The target is a bacterial protein containing a 3-keto-disaccharide hydrolase domain. Our nanobody is modelled against a site made largely of strands, with surrounding loops and a short stretch of helix.

Target sequence: MAWIRFAVHIKSFTRLFSRSLPVTLLAATAIWAASPQLHAAEVAETRSALETDAHGWANILPPADLKGWYRVPVPPTGKLGREQWHLDAAKKVLVCDGDGGHDMLLTEKEYGDAIFHLEFRYTKVEGKTGYNSGAYVRNSKDGAIWHQAQFGDAKDGFLFGQTPAPDGKKRFNLAKQVTDKRVKPAGEWNTLEITARGKVLTLWVNGAVTCQFDECAAEKGHLGLEGEGYRIEFRNLKVKQLK

Starting nanobody: EVQLVESGGGLVQAGDSLRLSCTASGRIFRIYSIAWFRQAPGKEREFVSVIYGGDGDTDYADSVRGRFSISADSAKNTVYLQMNSLKPEDTAVYYCAVVLAYRGSGNDLGKFADHWGQGTQVTVSS

Structures and outcomes here are all computed, and neither has been checked by experiment. Numbering runs sequentially along each chain, without an antibody scheme. Each round edits the template, meaning the best nanobody so far.

## Round 1: position 114

Asp114Tyr, in CDR3, sends computed binding down sharply. The aspartate forms a salt bridge with target Lys176, which neutral tyrosine cannot replace. The variant has no reliable placement on the target, suggesting that this charge pair matters.

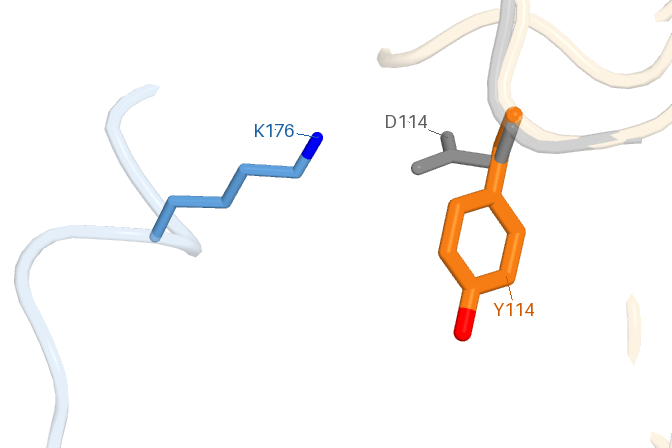
Asp114Tyr overlaid on the template pose near Lys176, with the old side chain gray, the new one orange and target residues blue. Here and below, any dashes link polar atoms that lie close in one sampled model; the description keeps to bonds found in a majority of the models.

## Round 2: position 52

With Tyr52Asp in CDR2, the nanobody is much less likely to bind, by the model. The tyrosine rests against target Arg171. Aspartate offers a complementary charge, yet no convincing complex emerges, so a broad aromatic face probably serves this arginine better.

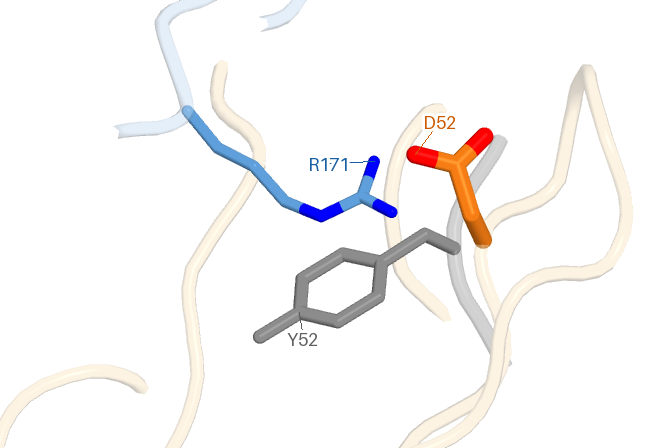
Tyr52Asp overlaid on the template pose beside target Arg171.

## Round 3: position 55

Asp55Arg is predicted to destabilize the complex severely. This CDR2 aspartate touches and hydrogen-bonds to target Trp146 while pairing with target Arg171. Reversing its charge would turn that attraction into repulsion, which may be why the docking becomes uncertain.

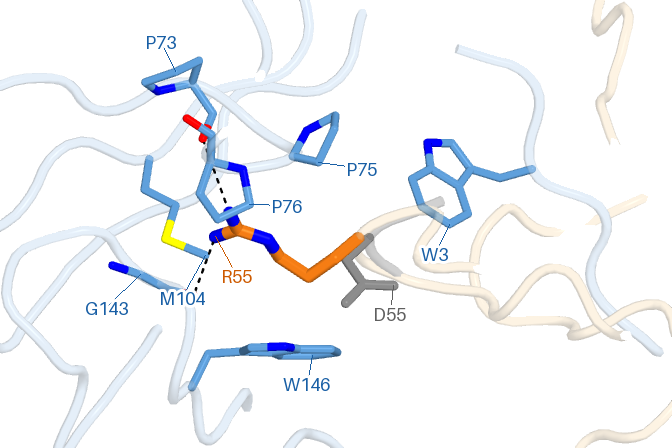
Asp55Arg with target residues including Pro75, Met104 and Trp146.

## Round 4: position 29

Predicted affinity is far lower for Phe29Asp. The CDR1 ring lies against target Gly130 and Ala154, and the variant finds no dependable pose. A small, charged group is presumably a poor cover for these uncharged loop residues.

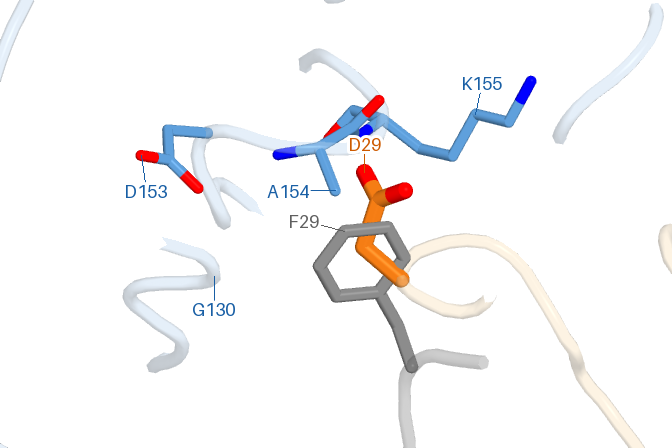
Phe29Asp overlaid on the template pose near target Gly130, Asp153, Ala154 and Lys155.

## Round 5: positions 31, 52 and 100

Ile31Thr + Tyr52Trp + Leu100Arg is superior by the score and becomes the template. In CDR1, Thr31 keeps isoleucine's contacts with target Gln150, Phe158 and Phe160, gives up Lys155, and adds a backbone hydrogen bond to Asn173. Trp52 preserves the aromatic contact with target Arg171. In CDR3, Arg100 retains its backbone bond to target Asn173 but loses leucine's packing against Lys155 and Ala175.

Elsewhere, nanobody Arg103 gains a salt bridge to target Asp214, while nanobody Asp57 loses its bridge to Arg171. Because the edits arrive together, none can take the credit alone.

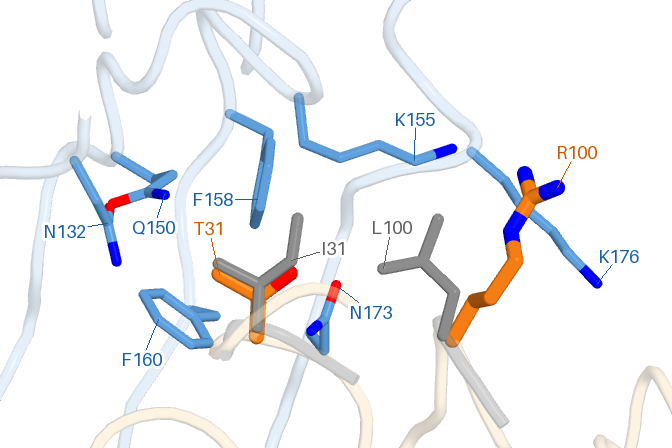
Ile31Thr and Leu100Arg among target residues including Gln150, Phe158, Phe160, Asn173 and Lys176.

## Round 6: position 30

Computed binding falls steeply with Arg30Ser. The CDR1 arginine lies along target Glu228 and forms a salt bridge with it. Serine hydrogen-bonds to target Asn132 and Glu228 in a shifted pose, but these bonds apparently cannot substitute for a long, positive side chain.

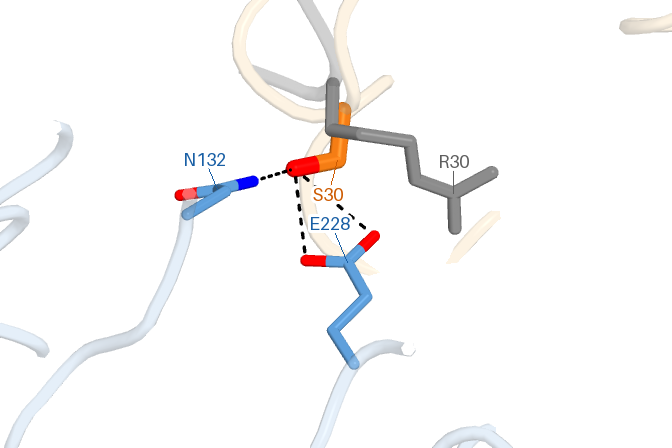
Arg30Ser near target Asn132 and Glu228, with the old binder overlaid on the new pose.

## Round 7: positions 29, 31 and 112

Phe29Pro + Thr31Asn + Phe112Pro is far inferior by the score. In the template, Phe29 only grazes target Ala154 and CDR3's Phe112 only grazes target Lys176, while Thr31 sits against the target's Gln150, Phe158 and Phe160. The variant cannot be placed with confidence. The prolines could distort their loops, or asparagine could be too polar for that aromatic patch; we cannot separate these possibilities.

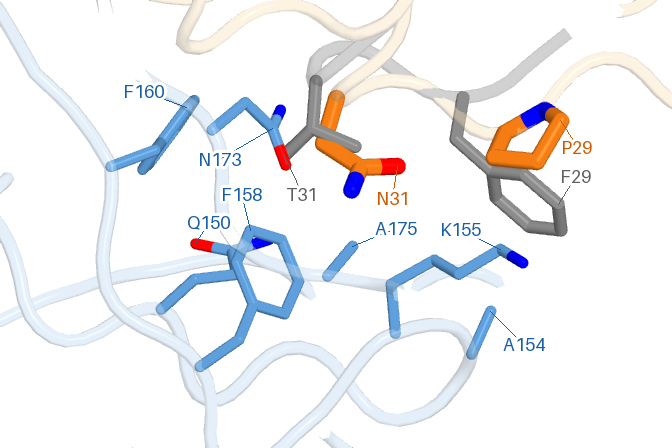
Thr31Asn and Phe29Pro overlaid on the template pose near target Gln150, Ala154, Phe158 and Phe160.

## Round 8: position 100

Arg100Glu makes the nanobody much less likely to bind, by the model. Arg100 bonds to target Asn173 through the backbone, which glutamate could in principle do too, yet no reliable pose remains. With target lysines nearby, an acid might seem welcome. Leucine and arginine are both accommodated, and the contacts do not explain why glutamate is not.

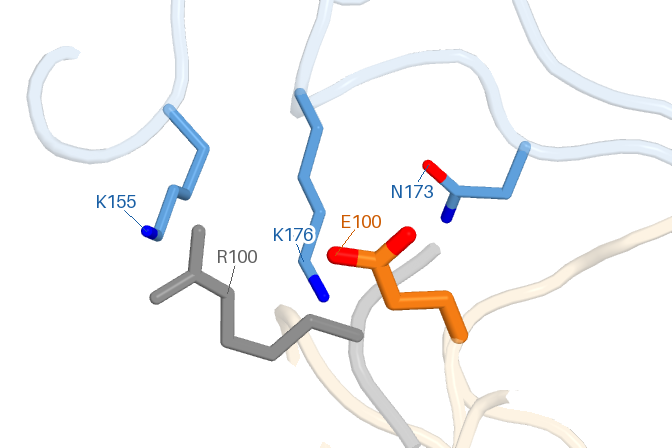
Arg100Glu overlaid on the template pose near target Lys155, Asn173 and Lys176.

## Round 9: position 103

Arg103Ile raises predicted affinity and is carried forward. The CDR3 arginine touches target Leu174 and forms salt bridges with Asp214 and Glu215; isoleucine keeps only the leucine contact. Exposed salt bridges can be worth little after the cost of shedding water, and a compact hydrophobic group may simply fit this spot better.

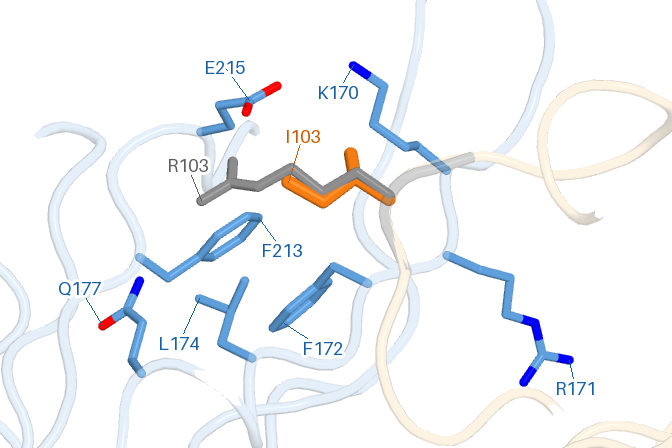
Arg103Ile with target residues including Lys170, Phe172, Leu174 and Glu215.

## Round 10: position 102

Tyr102Asn is predicted to destabilize the complex greatly. This CDR3 tyrosine lies along target Arg171, Phe172 and Asn173, and its backbone pairs with that of Asn173. With asparagine there is no trustworthy docking, suggesting that the large side chain helps hold the loop against the strand.

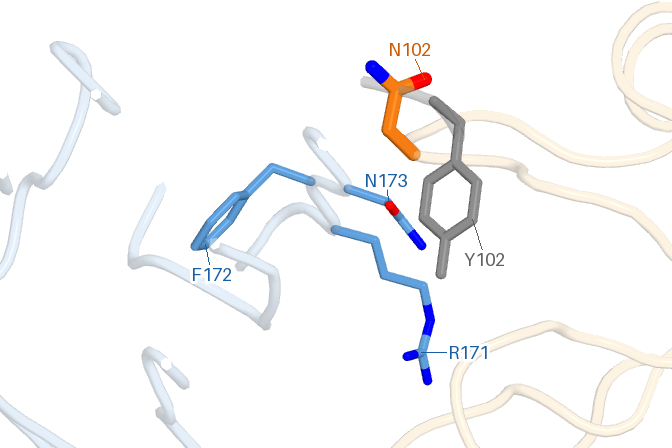
Tyr102Asn beside target Arg171, Phe172 and Asn173.

## Round 11: position 107

Computed binding goes up with Asn107Pro, which joins the template. Neither residue makes a lasting contact with the target, so the interface offers no direct explanation. Proline restricts the backbone and may steady CDR3 in a useful shape.

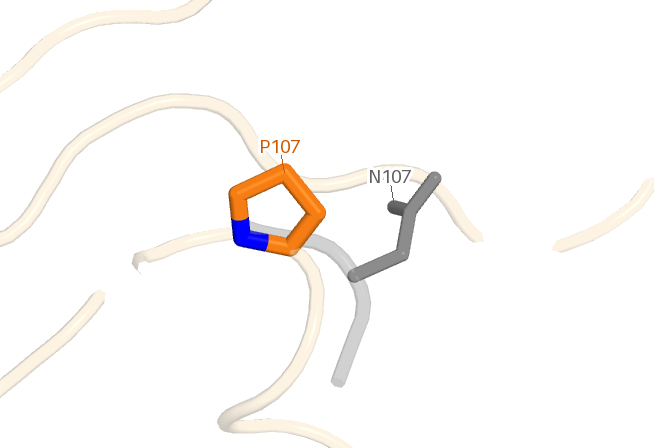
Asn107Pro, with no target residue close enough to draw.

## Round 12: position 31

For Thr31Phe, predicted affinity is much lower. Threonine nestles against target Gln150, Phe158 and Phe160, with a backbone bond to Asn173, whereas the variant has no well-defined pose. Since isoleucine also fits here, the likely problem is the bulk of the ring.

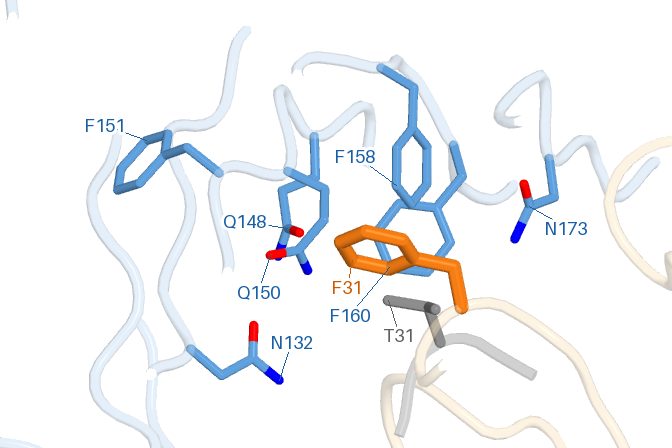
Thr31Phe overlaid on the template pose near target Gln150, Phe158, Phe160 and Asn173.

## Round 13: positions 102, 103 and 104

Tyr102Trp + Ile103Phe + Gly104Ile leaves the nanobody far less likely to bind, by the model. In the template this CDR3 segment follows a target strand: Tyr102 covers Arg171 through Asn173, Ile103 now rests on Lys170 and Phe172, and Gly104 pairs its backbone with that of Arg171. No credible complex is found after all three are enlarged. Crowding is plausible, but no single edit can be blamed.

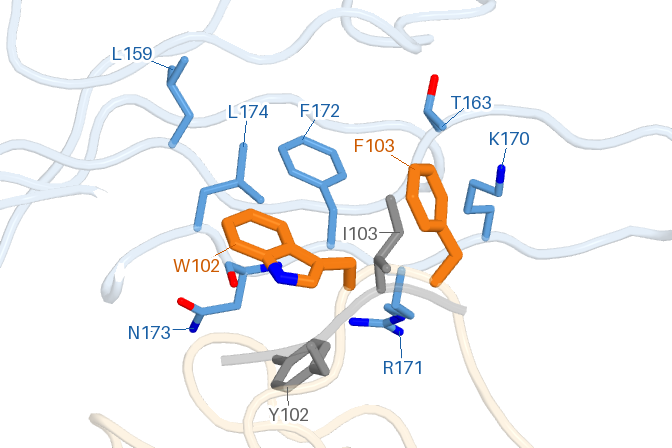
Tyr102Trp and Ile103Phe overlaid on the template pose along target Lys170 through Leu174.

## Round 14: position 102

Tyr102Phe is inferior by the score, and by a wide margin. Phenylalanine keeps the contact with target Arg171 and the backbone bond to Asn173, but no longer packs against Phe172 or Asn173. Only a hydroxyl is removed, so it may help seat the ring, although no hydrogen bond from it is evident.

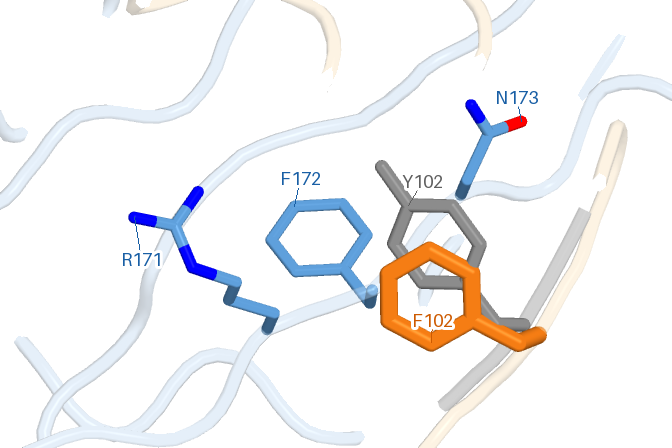
Tyr102Phe beside target Arg171, Phe172 and Asn173.

## Round 15: position 112

Phe112His leaves computed binding about level, and the template keeps phenylalanine. Either ring merely brushes target Lys176, consistent with a peripheral position that tolerates a more polar aromatic.

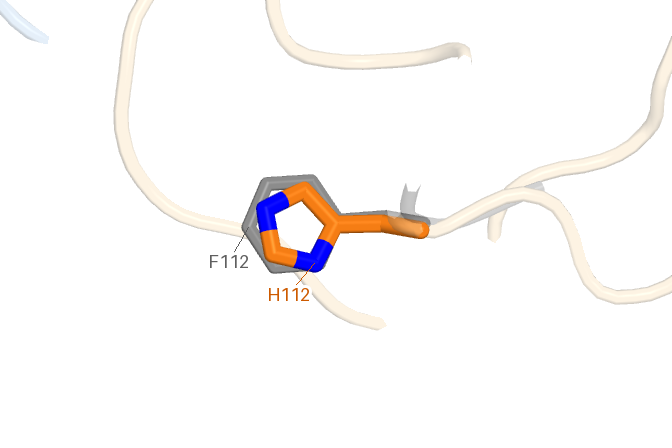
Phe112His, with no target residue close enough to draw.

## Round 16: position 27

Predicted affinity is essentially unchanged by Arg27Phe, which is not adopted. This CDR1 arginine, initially hydrogen-bonded to target Thr129, now forms a salt bridge with Asp153. Phenylalanine gives that up and makes only glancing contact with target Ala7 and Val8, so the bridge appears dispensable.

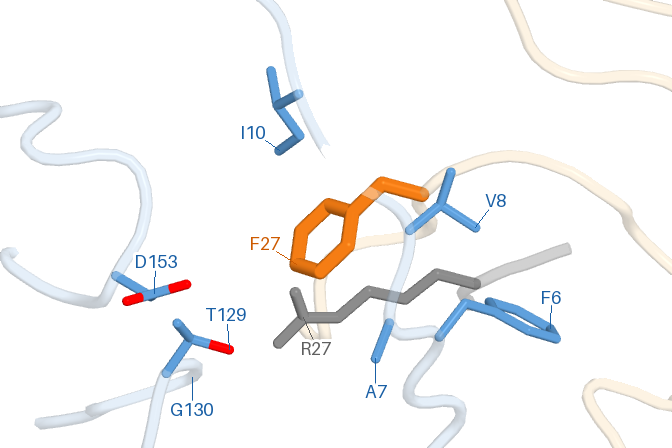
Arg27Phe with target residues including Ala7, Val8, Thr129 and Asp153.

## Round 17: position 53

Gly53Ala, in CDR2, drives computed binding far down. Both residues lightly touch target Trp146, Phe160 and Arg171, but with alanine the pose shifts. Nanobody Thr31 loses its packing against target Gln150 and Phe160, and nanobody Arg27 loses its bridge to Asp153. The methyl may lack room, or the loop may need a backbone shape that favors glycine.

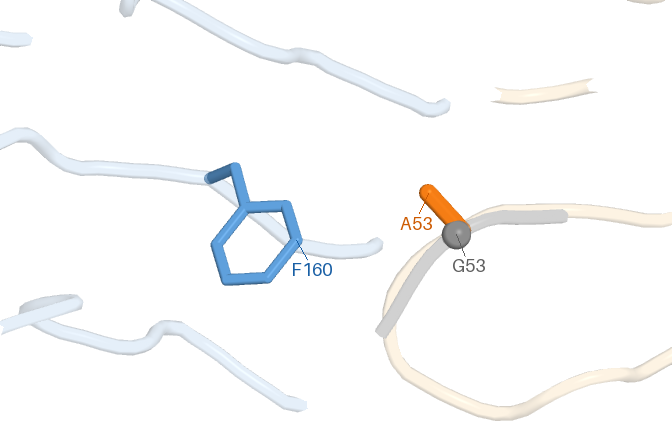
Gly53Ala beside target Phe160.

## What this target wants

The best design is the template from round 11, carrying Ile31Thr + Tyr52Trp + Leu100Arg + Arg103Ile + Asn107Pro. Its interface is confidently modelled, and its predicted affinity is far higher than that of the starting nanobody.

Final nanobody: EVQLVESGGGLVQAGDSLRLSCTASGRIFRTYSIAWFRQAPGKEREFVSVIWGGDGDTDYADSVRGRFSISADSAKNTVYLQMNSLKPEDTAVYYCAVVRAYIGSGPDLGKFADHWGQGTQVTVSS

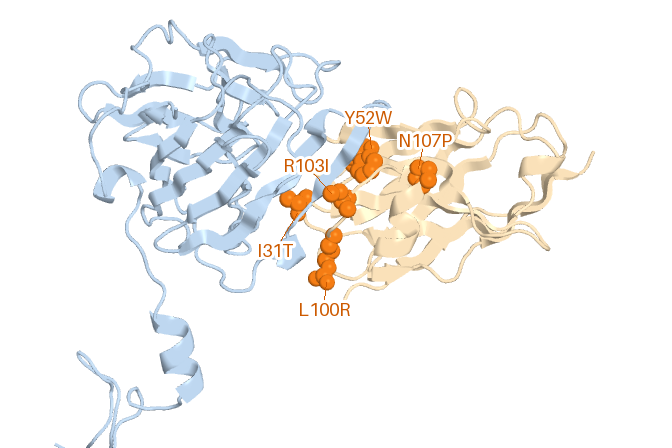
The final complex, with the target pale blue, the nanobody pale orange and side chains that differ from the start as orange spheres.

The predictions favor a CDR3 laid along the target strand from Lys170 to Asn173, with tyrosine specifically at 102, isoleucine over arginine at 103, and backbone bonds from 100, 102 and 104. Proline is preferred at 107, away from the interface. In CDR2 they favor an aromatic at 52 against target Arg171, followed by glycine at 53. In CDR1 they favor a modest, branched residue at 31 against target Phe158 and Phe160, and keeping phenylalanine at 29.

The charge pairs to preserve are nanobody Arg30 with target Glu228, Asp55 with target Arg171, and Asp114 with target Lys176, while positions 27 and 112 appear more forgiving. The predictions argue against acids at 29, 52 and 100, extra bulk at 31 or 53, and enlarging positions 102 to 104 all at once.